Target, the Prop effector from Enterobacteriaceae (possibly a single domain of it): MTKRQRKNRKRINRLVELWPELFNREKPQPLKVEIPDDLIQDIAIRELAFGAGALRAAVASYVQSPRYYRALMAGGARYDLKGQPCGEVTPQEQKEAETRLMVLNDRQKARKPR

Starting binder, a nanobody (VHH): EVQLVESGGGLVQPGGSLRLSCAASGFTFSDYSMSWVRQAPGKGLEWIGRISPGGSTKYNPSLESLVTISRDNSKNTLYLQMNSLRAEDTATYYCARNESIGGVLVRFFDYWGQGTTVTVSS

The predicted pose of the binder on its target:
Amino acid sequence: MTKRQRKNRKRINRLVELWPELFNREKPQPLKVEIPDDLIQDIAIRELAFGAGALRAAVASYVQSPRYYRALMAGGARYDLKGQPCGEVTPQEQKEAETRLMVLNDRQKARKPR
Amino acid sequence: EVQLVESGGGLVQPGGSLRLSCAASGFTFSDYSMSWVRQAPGKGLEWIGRISPGGSTKYNPSLESLVTISRDNSKNTLYLQMNSLRAEDTATYYCARNESIGGVLVRFFDYWGQGTTVTVSS
């Protein structure tokens, strides 16, 4: 596991720790479109030591995972930081998620990791 | 090859209305959230609002009652309707493409137009 992969795993672990109703590594749910803004506000309110840049990078890593793409492909509601539904995944977003997942699967086959 | 070209700017009297257009090319316009941003002379950038691929809008709260963003995906065109214009609305208005991942706005704008100038003066 590379330095970047370890850094991203730690950041995602931090997200799950701080917002367990929103982030789940095993069964992610589609996130609210503007969720980074809500999270930054919550950090300020709770006086957490989590920089805005690091938060955005962590969320970006979380939403680029195969499990998250599969959640988008399934469609349905998006969720806010309280775990409540707010908005929906569009057909275009489902199509994009399918495409991105296919690209990731093709890269893994081509690399032959063992 | 992404191009965004704003038009419709000009001189307008206080209290007037103006509709700006942004012609998009070089990408699948209907797949992207789009924003309007403005910059008054000597000031910083001010985000006006954005519109999703499906037509949902979100506005800067200070401007929400004054502006309406719309899009026509069949014409690859983004619009900004401005009403009750005042001298402080004098600015260069930019069209910008939002970058999102899985519909989450984790990053800022990746492409900008050159802008169109609106002058509100009697």

The site combines a target loop, Leu31 to Glu34, with helical surfaces bearing Pro36, Val59, Ala60, Val63 and Gln64, and a strand bearing Arg78. In the starting binder, CDR3 supplies most contacts, while Arg50 and Lys58 of CDR2 meet target Glu34. Residues are numbered sequentially along each chain, not by an antibody scheme. All structures and binding changes described here are computational predictions, not experimental observations.

## Candidate 1: Gly103Ile

The CDR3 swap Gly103Ile is expected to hurt binding, so the starting design remains the running best. Gly103 only grazes target Val33, Arg78 and Glu93, and with isoleucine the binder cannot be placed reliably. The loop may need glycine's small size or backbone freedom here.

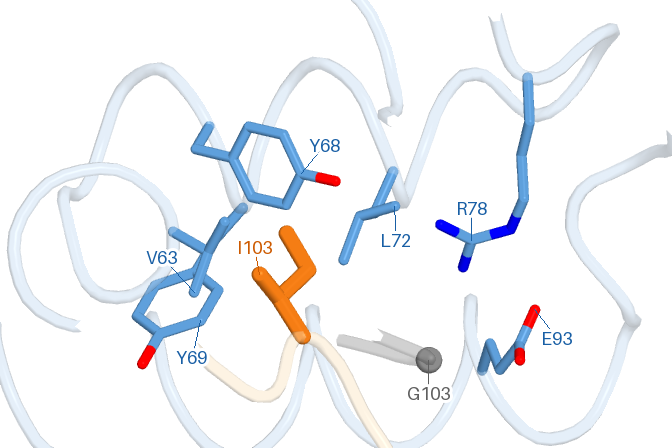
Gly103Ile laid onto the earlier pose, with the old residue gray, the new one orange and target Val63, Tyr68, Arg78 and Glu93 blue. Here and below, any dashes link polar atoms that lie close in one sampled model; a bond that most other predictions lack is treated as absent in the text.

## Candidate 2: Val106Phe

Val106Phe, also in CDR3, is expected to help greatly and enters the running best. Valine rests against target Val59 and Ala60; phenylalanine keeps both and reaches Pro36 and Arg56, suggesting that its ring fills a largely nonpolar patch more completely. Binder Glu99 and Arg107 also gain salt bridges to target Arg56 and Asp37, respectively, although the Gly102 backbone loses its hydrogen bond to target Arg78.

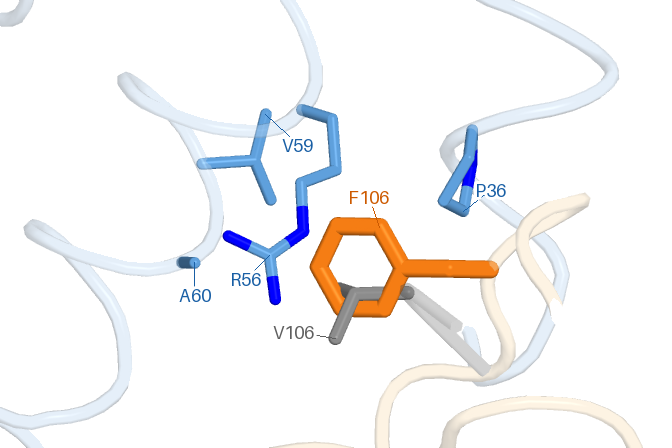
Val106Phe beside target Pro36, Arg56, Val59 and Ala60.

## Candidate 3: Leu105Lys

Leu105Lys is expected to hurt badly and is dropped. This CDR3 leucine lies against target Val33, and their backbones share a hydrogen bond. With lysine, no dependable binding mode emerges, perhaps because a charged side chain is a poor cover for valine.

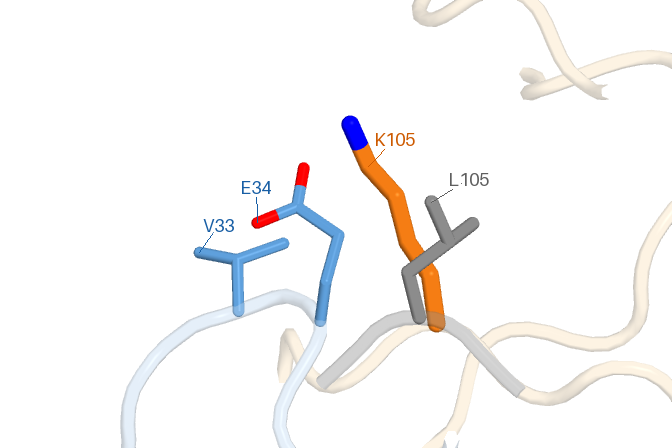
Leu105Lys near target Val33 and Glu34.

## Candidate 4: Val104Ile

With Val104Ile, predicted binding is essentially unchanged, and valine stays. Isoleucine retains this CDR3 position's contacts with target Leu31 and Pro36 and adds Val33 and Val63, while binder Ile101 reaches target Ala60. The added contacts bring no evident benefit, so valine may already be large enough.

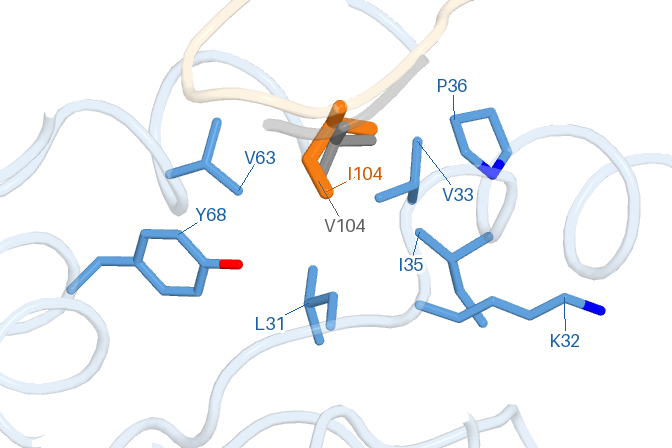
Val104Ile among target Leu31, Val33, Pro36 and Val63.

## Candidate 5: Arg107Pro

The CDR3 swap Arg107Pro is expected to help and is carried forward. Arginine's salt bridge to target Asp37 gives way to a nonpolar contact with target Pro36, and binder Lys58 gains a salt bridge to target Glu34. An uncharged ring may suit this surface better than a long, flexible cation.

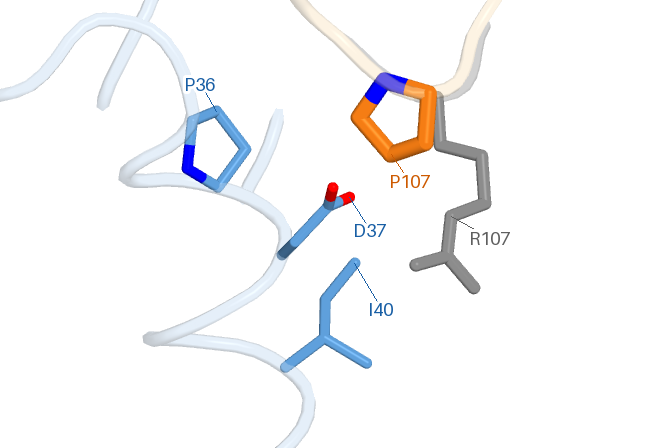
Arg107Pro with target Pro36, Asp37 and Ile40.

## Candidate 6: Phe106Asp

Phe106Asp is expected to hurt severely, leaving the running best as it is. The ring that spans target Pro36, Arg56, Val59 and Ala60 is gone, and the binder's placement becomes uncertain. Burying a short carboxylate on this patch is probably costly, even with Arg56 nearby.

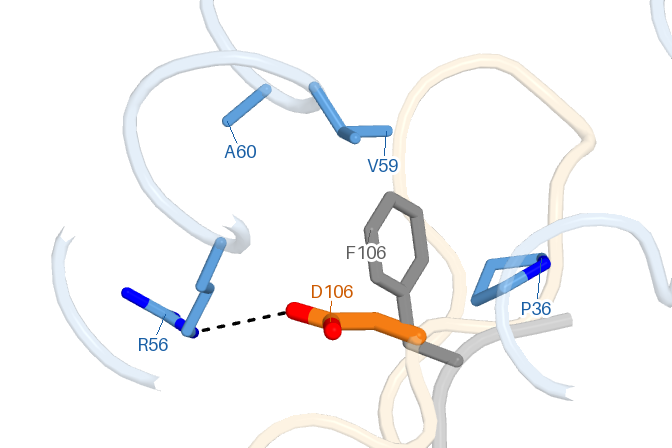
Phe106Asp with target Pro36, Arg56, Val59 and Ala60.

## Candidate 7: Glu99Asp

Shortening a CDR3 acid through Glu99Asp is expected to hurt, so glutamate is retained. Both acids form a salt bridge with target Arg56. However, binder Ile101 exchanges its contact with target Val63 for one with Arg56, and binder Lys58 loses its bridge to target Glu34. The shorter side chain may preserve its pairing by pulling the loop out of position.

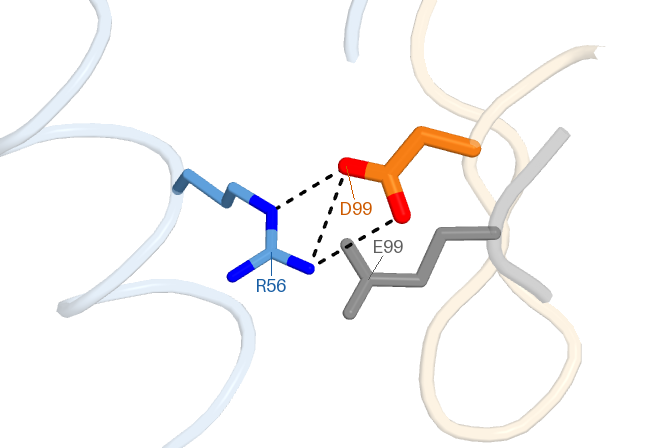
Glu99Asp beside target Arg56.

## Candidate 8: Ile101Thr

Ile101Thr, in CDR3, is expected to hurt greatly and is set aside. Isoleucine leans on target Val63 and Gln64, whereas threonine hydrogen-bonds to target Arg100 in a different binding pose. The larger hydrophobic side chain appears to help hold the original arrangement.

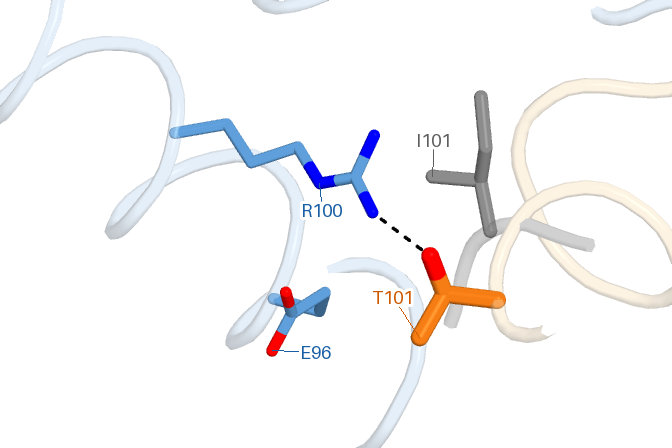
Ile101Thr near target Glu96 and Arg100, with the old binder laid onto the new pose.

## Candidate 9: Phe106Lys

The swap Phe106Lys is expected to hurt badly, and phenylalanine stays. In place of the ring's contacts with target Pro36, Arg56, Val59 and Ala60, there is no trustworthy complex. Since lysine fares like aspartate, the likely problem is exchanging a hydrophobic ring for a charge of either sign.

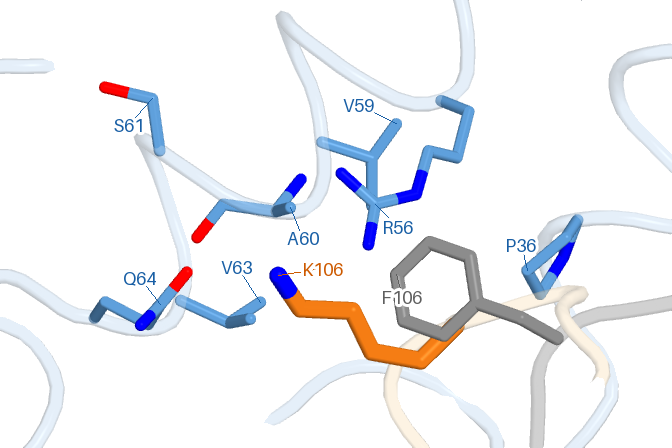
Phe106Lys laid onto the earlier pose, near target Pro36, Arg56, Val59, Ala60 and Val63.

## Candidate 10: Pro107Tyr

Pro107Tyr is expected neither to help nor to hurt appreciably, so proline remains. Tyrosine keeps the contact with target Pro36, extends to Ile40, Ala52 and Arg56, and hydrogen-bonds to the backbones of the last two. Meanwhile, binder Arg50 and Lys58 lose their salt bridges to target Glu34. The gains and losses plausibly cancel.

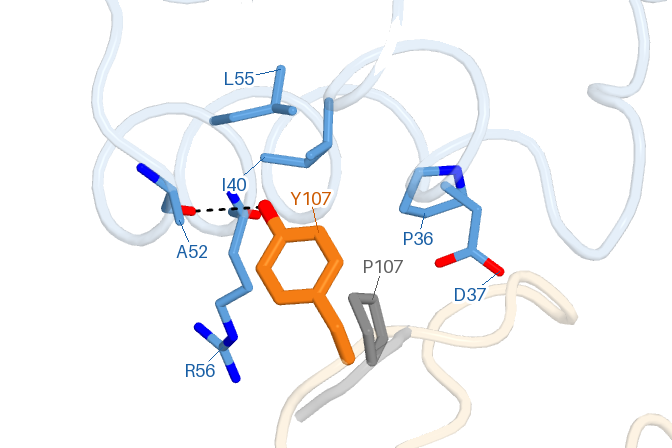
Pro107Tyr among target Pro36, Ile40, Ala52 and Arg56.

## Candidate 11: Glu99Phe

Glu99Phe is expected to hurt and is not kept. The salt bridge to target Arg56 disappears, and phenylalanine finds no lasting partner. Together with the aspartate variant, this suggests that both charge and reach matter at binder position 99.

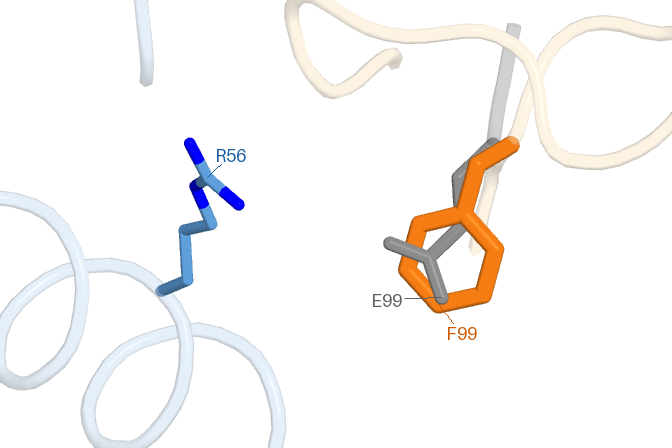
Glu99Phe near target Arg56.

## Candidate 12: Leu105Ala

Trimming the side chain with Leu105Ala is expected to hurt, and the running best keeps leucine. The backbone hydrogen bond to target Val33 survives, but the side-chain contacts with Val33 and Glu34 do not. Binder Arg50 and Lys58 also lose their bridges to target Glu34. Leucine's nonpolar bulk, which neither alanine nor lysine reproduces, may seat this target loop against both CDRs.

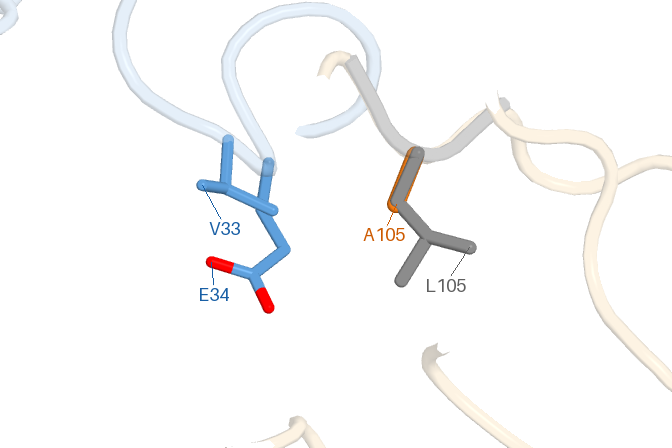
Leu105Ala beside target Val33 and Glu34.

## Candidate 13: Ile101Asn

Ile101Asn is expected to hurt severely and goes no further. Asparagine forms nothing steady in place of the contacts with target Val63 and Gln64. The binder shifts, breaking the bridge from its Lys58 to target Glu34 and the contact of its Phe106 with target Arg56. As with threonine, a polar residue seems unable to anchor this part of the loop.

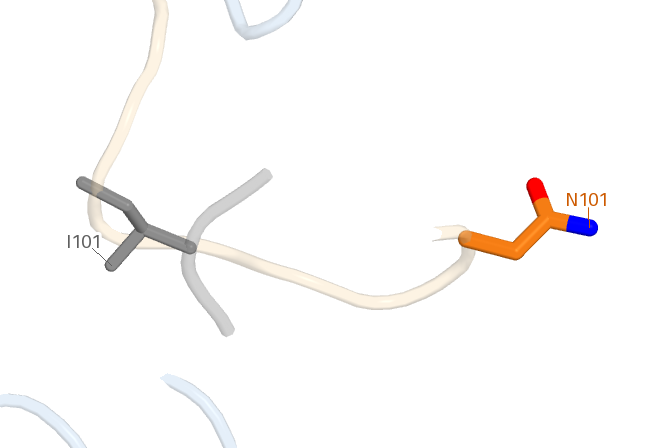
Ile101Asn with the old binder laid onto the new pose and no target residue close enough to draw.

## Candidate 14: Gly102Ser

In CDR3, Gly102Ser is expected to help and joins the running best. Glycine only brushes target Tyr68, Leu72 and Arg78. Serine nestles against target Val63 and Tyr68 and hydrogen-bonds to the Val63 backbone, while its own backbone regains the bond to Arg78. These additions apparently outweigh the loss of the bridge between binder Lys58 and target Glu34.

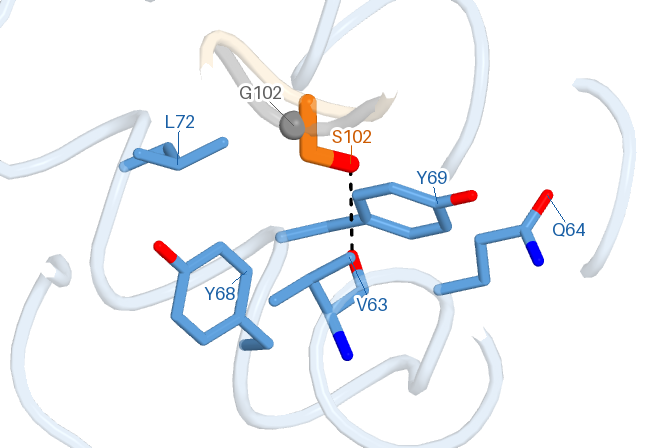
Gly102Ser among target Val63, Gln64, Tyr68 and Leu72.

## Candidate 15: Phe106Glu

Phe106Glu is expected to hurt greatly and is discarded. Phenylalanine covers target Pro36, Arg56 and Val59 in the running best, while the glutamate variant has no reliably defined pose. Greater reach than aspartate offers no rescue, consistent with a patch that disfavors charge.

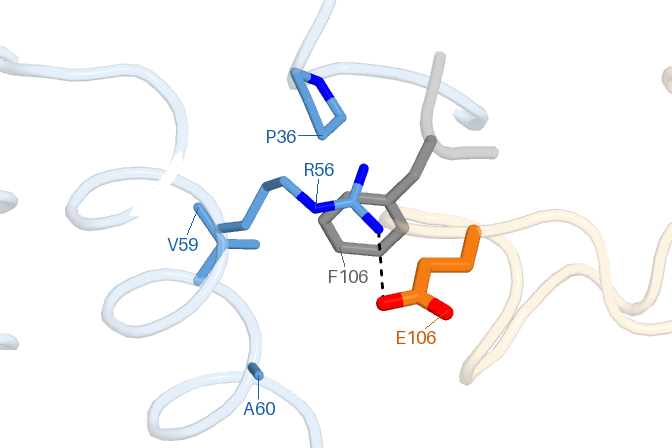
Phe106Glu near target Pro36, Arg56, Val59 and Ala60.

## Candidate 16: Ser102Tyr

The swap Ser102Tyr is expected to hurt, so serine stays. Tyrosine touches target Val63, Gln64, Tyr69, Leu72 and Arg100, hydrogen-bonds to Arg100 and preserves the backbone bond to Arg78. It gives up serine's bond to the Val63 backbone and its contact with Tyr68. That compact fit may be worth more than a broad footprint.

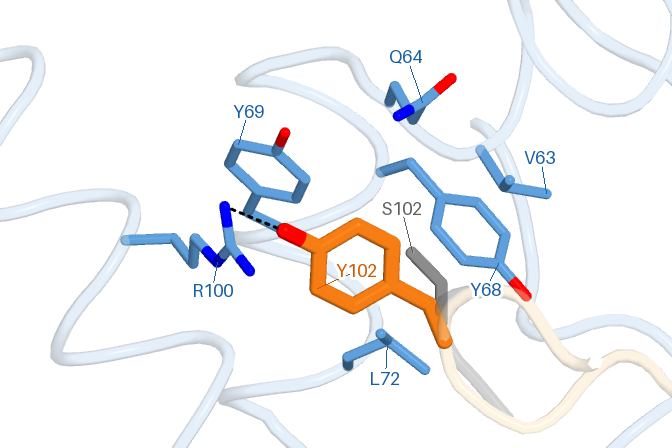
Ser102Tyr among target Val63, Gln64, Tyr69, Leu72 and Arg100.

## The overall best and what the target favors

The overall best is candidate 14, which carries Val106Phe, Arg107Pro and Gly102Ser: EVQLVESGGGLVQPGGSLRLSCAASGFTFSDYSMSWVRQAPGKGLEWIGRISPGGSTKYNPSLESLVTISRDNSKNTLYLQMNSLRAEDTATYYCARNESISGVLFPFFDYWGQGTTVTVSS

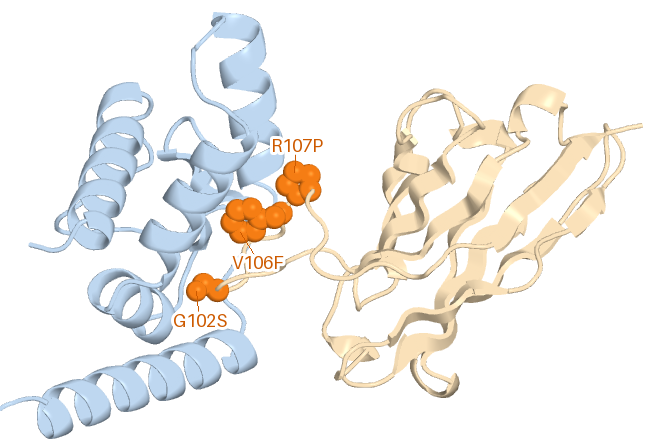
The whole final complex, with the target pale blue, the binder pale orange and side chains that differ from the start as orange spheres.

This design is predicted to bind far better than the start, and its interface is modelled with confidence. In it, binder Arg50 forms salt bridges with target Glu34 and Asp37, and binder Lys58 with Asp37. Binder Pro107 now meets target Ile40, and binder Phe108 lies against target Arg56.

The predictions favor a hydrophobic CDR3 core: phenylalanine at 106 over target Pro36, Arg56 and Val59, isoleucine at 101 against target Val63 and Gln64, and leucine at 105 along target Val33. Around this core, they favor glutamate at 99 to pair with target Arg56, a small hydrogen-bonding serine at 102, and glycine over isoleucine at 103. Valine and isoleucine serve about equally at 104, as do proline and tyrosine at 107.

The predictions argue most strongly against charge at binder position 106, lysine at 105 and small polar residues at 101. They also disfavor shortening or removing the acid at 99, trimming 105 to alanine and placing a bulky tyrosine at 102, despite the extra contacts that tyrosine makes.